Side-chain swaps in a nanobody against a DUF2969 protein

The target was a DUF2969 domain-containing protein from Enterococcaceae.

Target sequence: MKKNKDIEVRIEETKKTISGSTYDVTELYIGKKKIGEVLAYGPKEFQSFMDNEELGASKSLDLAIESIIRQWNLHE

Starting nanobody, numbered sequentially along its chain: EVQLVESGGGLVQPGRSLTLSCAASGFPVSSAYMGWYRQAPGKQRELVAAIGLTGPTYADSVKGRFTISRDNAKNSIYLQMNSLRPEDTALYYCAAFVPSSMIFYWGQGTQVTVSS

Predicted starting complex, target first:
């Protein structure tokens, strides 16, 4: 079969408390598999994670999500 | 409705050049993570080049020979392929991750054949 299927990346929004402070978390999924997450430390400070490893910080949520998608594509 | 339409494939001799085009509709290419992938018979699909909110990235096998670019006015991306080799023979796909939908979309592909 030569046709590729579109792939939905689903998000889940949750919160984490770290040392008394609560941060917003955006979790990314393909199907039931979590492929990464983004912690919002501030309005222009987003940290991306994949496989419990830091990928880097970004100044927007969109940039943080893209960094996870880019890393996922390199290993998939 | 999102659509990706590839064009520019063909049969060329080794050492020649081709330019692939991917016309996008349904989203602005300036906001998406887009790329070119290729698949040869019996092999896994591989990323060739990608461009997003950050600058372009390339597979090691094509660095220095291929260039991805984006034209926001034509809502298109391109792959300039220079110094083509027989091992570049593959079906080339345009693909896009569109943040507004959170979906990774695929085109139907355009064939590139490099042969004497």
């Amino acid at each position: 079969m030569k046709k590729n299927k579109d792939i939905e990346v689903r998000i889940e929004e949750t919160k984490k408390t770290i040392s008394g402070s609560t941060y917003d978390v955006t979790e990314l999924y393909i199907g039931k598999k979590k492929i990464g997450e983004v912690l919002a430390y501030g309005p222009k400070e987003f940290q991306s994670f994949m496989d419990n490893e830091e990928l880097g910080a970004s100044k927007s949520l969109d940039l943080a999500i893209e960094s996870i998608i880019r890393q996922w594509n390199l290993h998939e | 409705e999102v659509q990706l339409v590839e064009s520019g494939g063909g049969l060329v001799q080794p050492g020649r050049s081709l330019t692939l085009s991917c016309a996008a509709s349904g989203f602005p290419v300036s906001s998406a993570y887009m790329g070119w992938y290729r698949q040869a018979p019996g092999k896994q699909r591989e990323l060739v080049a990608a461009i997003g909110l950050t600058g372009p990235t390339y597979a090691d096998s094509v660095k220095g020979r291929f260039t991805i670019s984006r034209d926001n006015a034509k809502n298109s991306i391109y792959l300039q392929m220079n110094s083509l080799r027989p091992e570049d023979t593959a079906l080339y796909y345009c693909a896009a991750f569109v943040p507004s939908s959170m979906i990774f979309y695929w085109g139907q592909g355009t064939q590139v054949t490099v042969s004497s």

Every structure and outcome described here came from prediction, and none was measured.

The first trial made three swaps in the binder: S to T at position 31, G to M at 55 and P to F at 99. The set was predicted to be tolerated, with no clear gain, so the starting design remained the current lead. Positions 31 and 55 had no lasting target contact before or after. F99, in CDR3, reached target D62, I65 and E66, which the proline had not, while binder T54 traded a hydrogen bond to target R70 for one to E66.

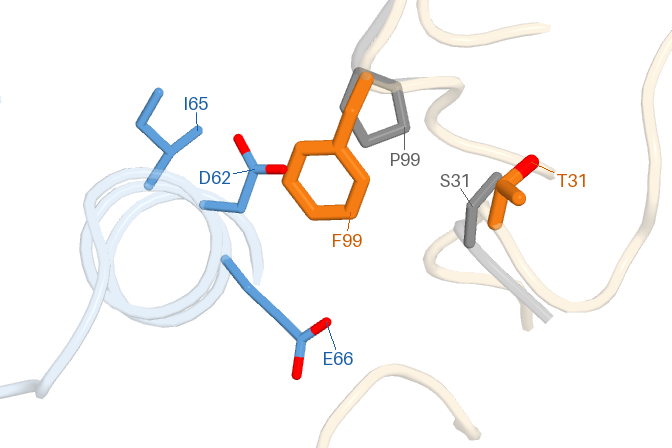
P to F at 99 and S to T at 31, with old side chains gray, new ones orange and target D62, I65 and E66 blue. Dashes in these pictures mark polar contacts in a single prediction; some don't hold up in repeat predictions, and the text doesn't count them.

Trial 2 swapped Y to L at position 33, T to S at 54 and Y to W at 105. The calculation disfavored it. L33 still lay against target E66, I69 and R70, and W105 against target D6. S54 kept the hydrogen bond to target R70 but lost the backbone bond to E66, and binder F104 lost its packing against target I7. No single swap could be blamed.

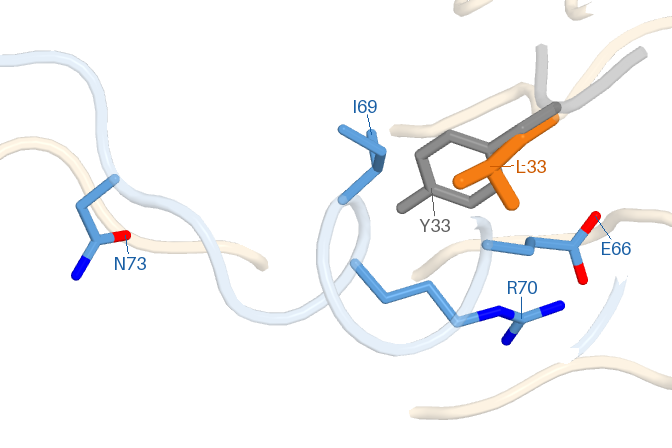
Y to L at 33, beside target E66, I69, R70 and N73.

Trial 3 changed F to Q at position 104. Predicted affinity was much higher, and this variant became the current lead. The phenylalanine, in CDR3, had rested against target I7, I69 and W72. Glutamine gave up that packing, kept the backbone pairing with I7 and formed a hydrogen bond to target N73. Binder framework residues Y37 and L47 also settled against target N73 and L74, respectively. Removing the bulky ring may have let the framework sit closer.

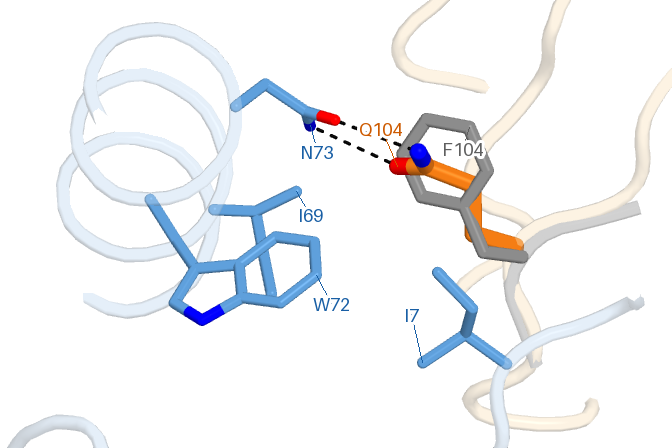
F to Q at 104, among target I7, I69, W72 and N73.

Trial 4, F to Y at position 97, was computed to be strongly unfavorable. This CDR3 ring had covered a hydrophobic patch of target V9, I65 and I69. Tyrosine gained a hydrogen bond to the V9 backbone and touched target I11 in place of I65, while binder Y33 and L53 lost contact with target R70 and L63. Accommodating the hydroxyl probably disturbed more than the new bond repaid.

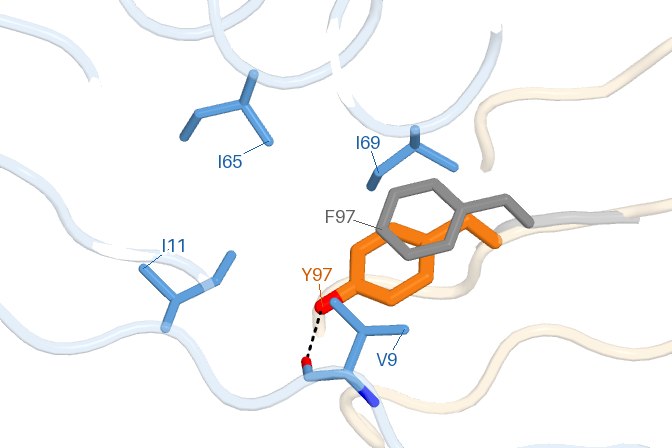
F to Y at 97, with target V9, I11, I65 and I69.

Trial 5 combined S to T at position 31, T to E at 54 and Q to M at 104. Predicted affinity was much lower. Position 31 stayed off the target, and E54 leaned on target L63, which threonine had only grazed. Methionine kept the backbone pairing with target I7 but replaced the hydrogen bond to N73 with simple packing. Binder L53 also lost its packing against target E66, so the cause remained uncertain.

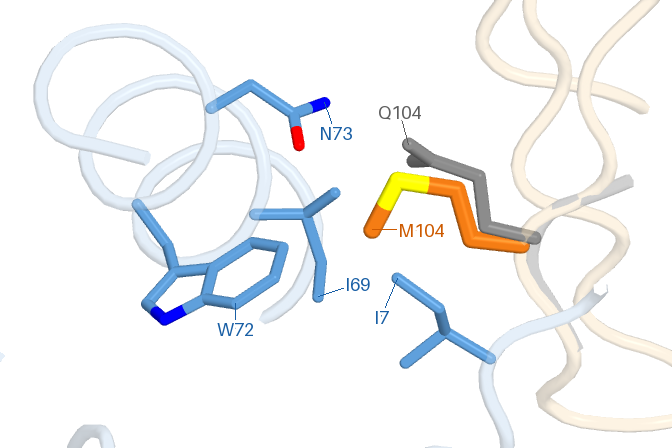
Q to M at 104, near target I7, I69, W72 and N73.

Trial 6 swapped P to F at position 99 alone. It was predicted to be advantageous and joined Q104 in the current lead. Where proline had made no lasting contact, the ring lay along the target helix at D62, I65 and E66, plausibly covering the isoleucine and the carbon stems of the acidic side chains. Binder M102 also reached target I65. The same swap had brought no net gain in trial 1, where its companion swaps or the presence of F104 may have masked it.

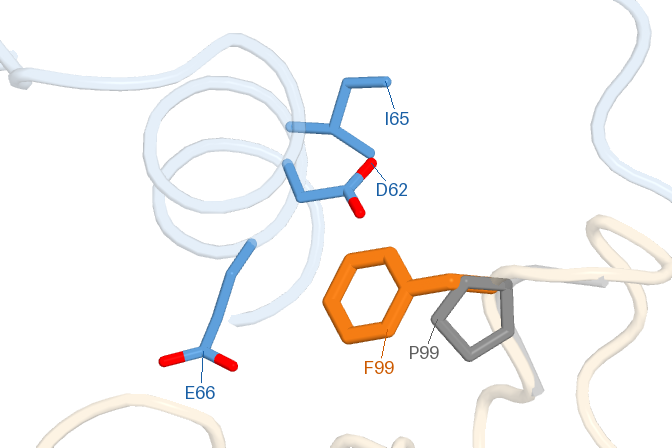
P to F at 99, alongside target D62, I65 and E66.

In trial 7, L to N at position 53 was strongly disfavored by the calculation. The CDR2 leucine had spanned target D62, L63 and E66. Asparagine kept the backbone bond to E66 but packed only against L63, and neighboring binder T54 lost its hydrogen bonds to E66. A polar amide seemed a poor substitute for leucine's nonpolar surface.

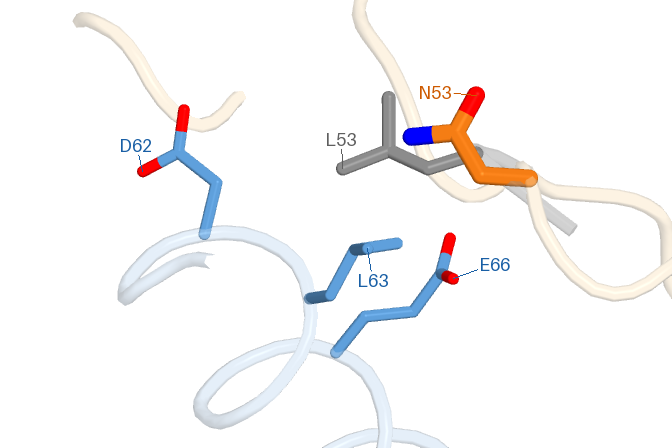
L to N at 53, facing target D62, L63 and E66.

Trial 8 tried L to H at position 53, and predicted affinity fell sharply. Histidine touched target L63 and E66 and added a hydrogen bond to E66, but it left D62, and binder T54 again lost its bonds to E66. Despite the nearby acids, leucine's shape appeared to matter more than a polar partner.

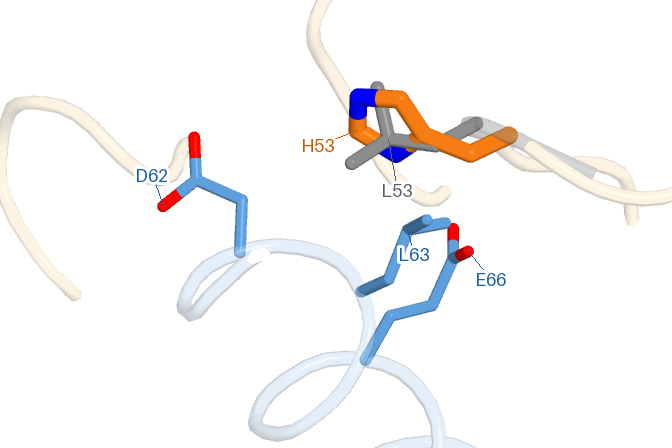
L to H at 53, with target D62, L63 and E66.

Trial 9 swapped Y to T at position 33, F to M at 97 and F to Y at 99. Together they were predicted to be severely damaging. The original rings had covered the target helix from D62 to R70, along with V9. The variant could not be placed reliably on the target, so there were no new contacts to interpret.

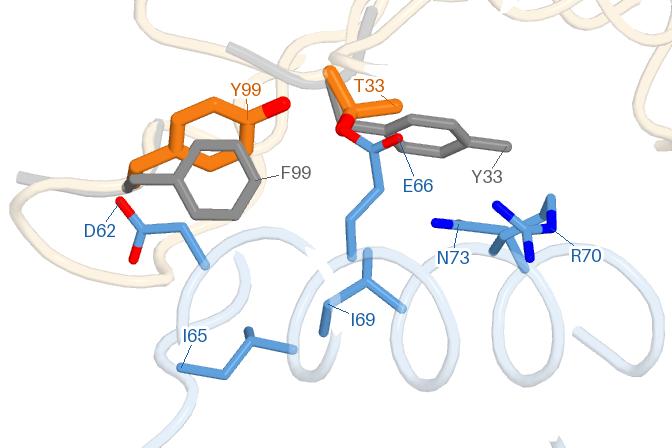
F to Y at 99 and Y to T at 33, overlaid on the earlier design's pose, with target D62, I65, E66, I69, R70 and N73.

Trial 10 isolated F to Y at position 99, which was computed to be highly unfavorable. Tyrosine hydrogen-bonded to target E66 and stayed against it, but no longer covered D62 or I65. As at position 97, satisfying an added hydroxyl may have drawn the ring away from useful packing.

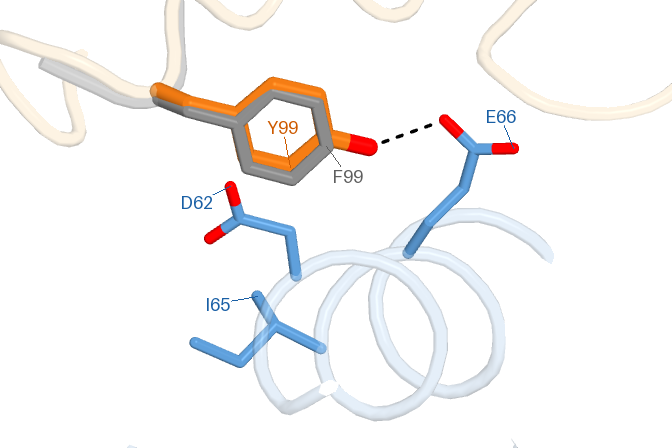
F to Y at 99, next to target D62, I65 and E66.

Trial 11 brought together T to E at position 54, S to T at 101 and Q to V at 104. The calculation favored the set, and all three passed into the current lead. Valine lost the hydrogen bond to target N73 but nestled against I7, W72 and L74 with its backbone pairing intact. Binder Y37 and R45 also engaged target L74. E54 exchanged a side-chain bond to target E66 for contact with L63, and position 101 remained clear of the target. Valine was a plausible contributor, although its share was not isolated.

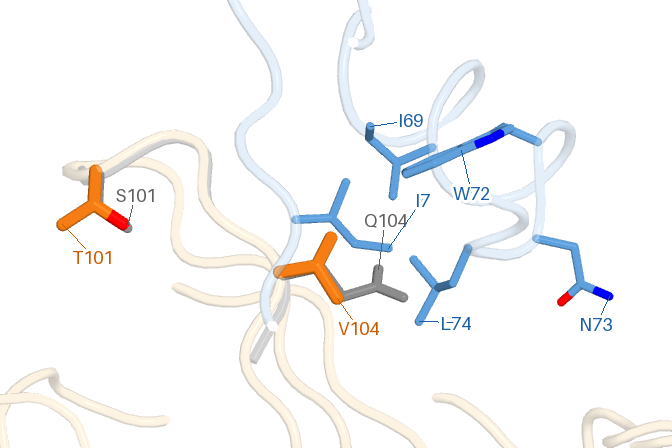
Q to V at 104 and S to T at 101, with target I7, I69, W72, N73 and L74.

Trial 12 changed P to T at position 28, G to T at 55 and V to L at 104. Predicted affinity was far lower. Neither 28 nor 55 engaged the target before or after. Leucine retained target I7 and W72 but lost L74, as did binder R45. A new salt bridge from binder E54 to target R70 evidently did not compensate.

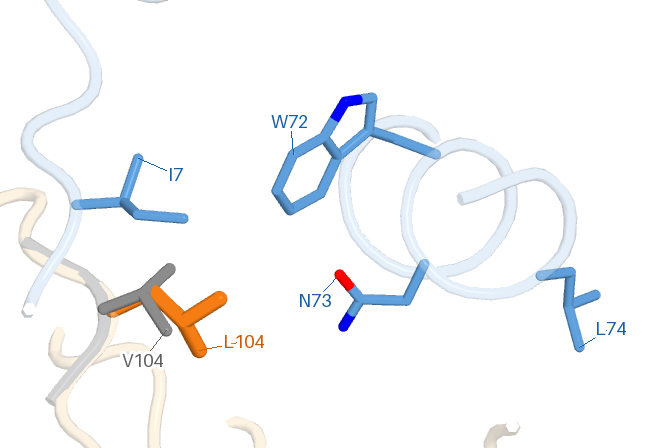
V to L at 104, beside target I7, W72, N73 and L74.

Trial 13 swapped G to H at position 52, L to R at 53 and M to I at 102, a combination the calculation heavily disfavored. G52 had skimmed target E66, L53 had lain along the same helix, and M102 had paired its backbone with target V9 while touching V9 and I65. Crowding in CDR2 was conceivable, but no dependable model of the complex emerged to show it.

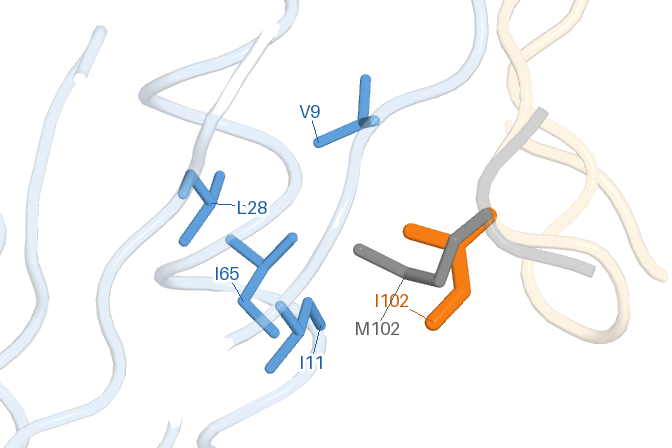
M to I at 102, with target V9, I11, L28 and I65.

In trial 14, Y to N at position 33 was predicted to be very damaging. The CDR1 tyrosine had stretched across target E66, I69 and R70. Asparagine hydrogen-bonded to E66 and rested against it, but was apparently too short to cover the rest. Binder M102 also slipped off target I65.

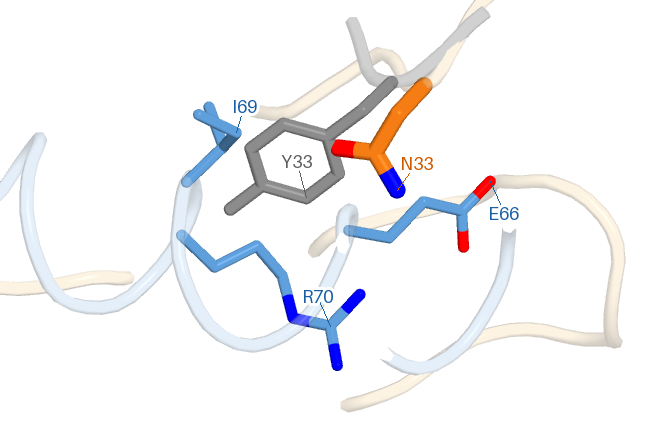
Y to N at 33, facing target E66, I69 and R70.

Trial 15 combined T to Y at position 57, F to N at 99 and M to I at 102. It was computed to be strongly unfavorable. T57 had only brushed target R70, whereas F99 and M102 had both covered target I65. Losing that cover could have mattered, but the variant's placement was too uncertain for contacts to explain the result.

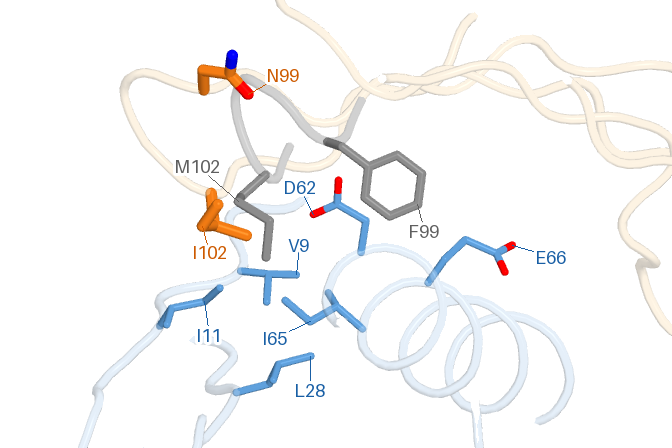
M to I at 102 and F to N at 99, with target V9, I11, L28, D62, I65 and E66.

Trial 16 tried Y to Q at position 33, and predicted affinity was lower. Glutamine reached target E66 and R70 and bonded to the E66 backbone, but missed I69. Its extra length might explain why the setback was milder than with asparagine, though neither amide matched the ring's coverage.

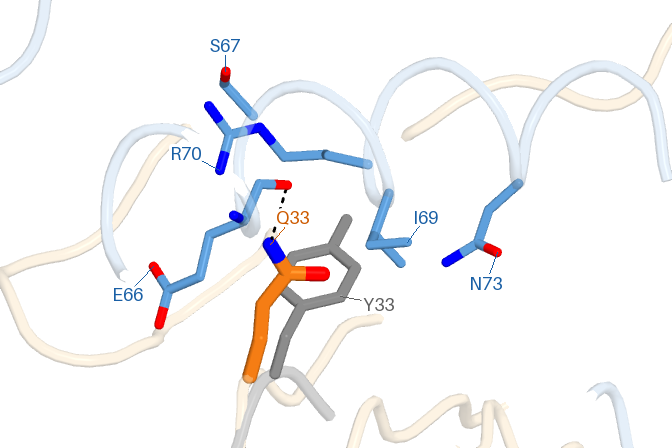
Y to Q at 33, near target E66, S67, I69, R70 and N73.

Trial 17, F to W at position 99, was sharply disfavored by the calculation. Tryptophan touched target D62, I65 and E66, just as phenylalanine had. However, binder F97 lost target I65, and binder E54 lost its backbone bond to target E66, suggesting that the larger ring fitted at its neighbors' expense.

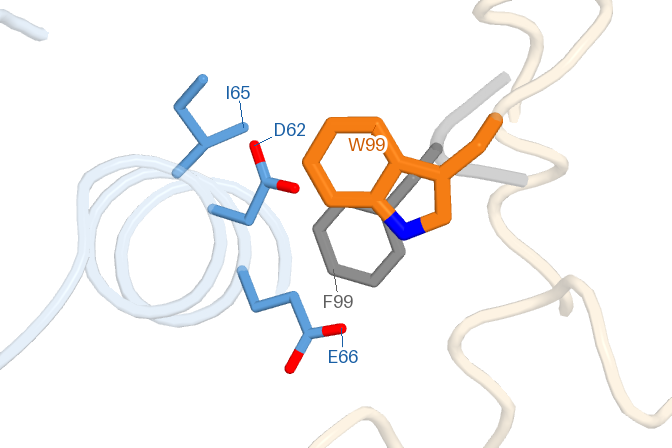
F to W at 99, alongside target D62, I65 and E66.

Trial 18 swapped V to L at position 104 alone. It was predicted to be highly damaging, even without the other swaps of trial 12. Leucine held on to target I7 but lost W72 and L74, and binder Y37, R45 and W106 also lost their contacts with L74, although binder L47 gained one. One extra carbon and a shifted branch point seemed enough to unsettle this corner.

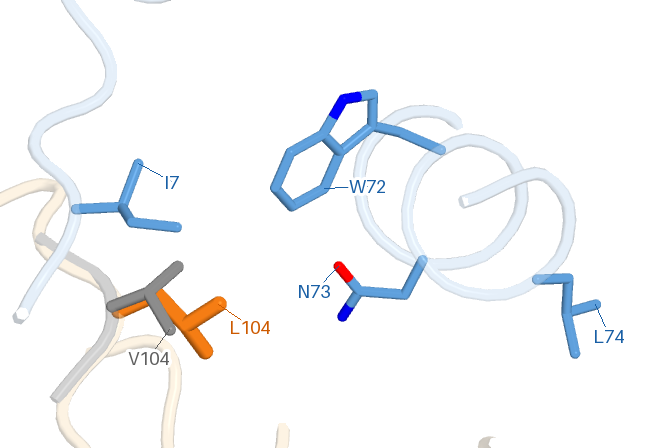
V to L at 104, among target I7, W72, N73 and L74.

Trial 19 changed E to T at position 54, T to S at 101 and V to F at 104, restoring the starting residues there. The outcome was computed to be unfavorable. T54 hydrogen-bonded to target E66 and R70, and S101 stayed out of contact. F104 touched target I7, I69 and W72 but not L74, while binder W106 lost its hydrogen bonds to target K2, K5 and D6. This was consistent with trial 3, where replacing that ring alone had been favored.

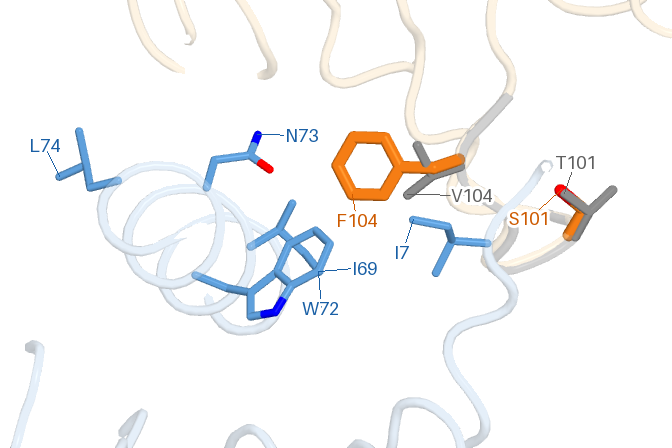
V to F at 104 and T to S at 101, with target I7, I69, W72, N73 and L74.

The best design overall came from trial 11, with much higher predicted affinity than the start and a confidently modelled interface. It carried T to E at position 54, P to F at 99, S to T at 101 and F to V at 104.

Final sequence: EVQLVESGGGLVQPGRSLTLSCAASGFPVSSAYMGWYRQAPGKQRELVAAIGLEGPTYADSVKGRFTISRDNAKNSIYLQMNSLRPEDTALYYCAAFVFSTMIVYWGQGTQVTVSS

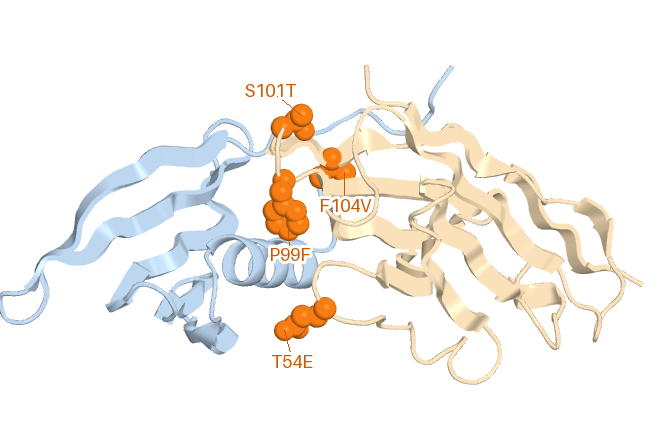
The whole final complex, with the target pale blue, the binder pale orange and side chains that differ from the start as orange spheres.

The predictions favored a binder that covered the target helix from D62 to R70 with broad, largely nonpolar side chains: tyrosine at 33, leucine at 53 and phenylalanine at 97 and 99. The backbones of binder M102 and V104 paired with target V9 and I7, while framework Y37, R45 and W106 held the target's two ends. At binder position 104, glutamine was preferred to phenylalanine, and compact valine, alongside E54 and T101, did best.

The calculations argued against amides at binder position 33, asparagine or histidine at 53, added hydroxyls at 97 or 99, tryptophan at 99, and leucine or phenylalanine at 104. Along the helix, they favored keeping well-fitted packing over trading it for a new hydrogen bond.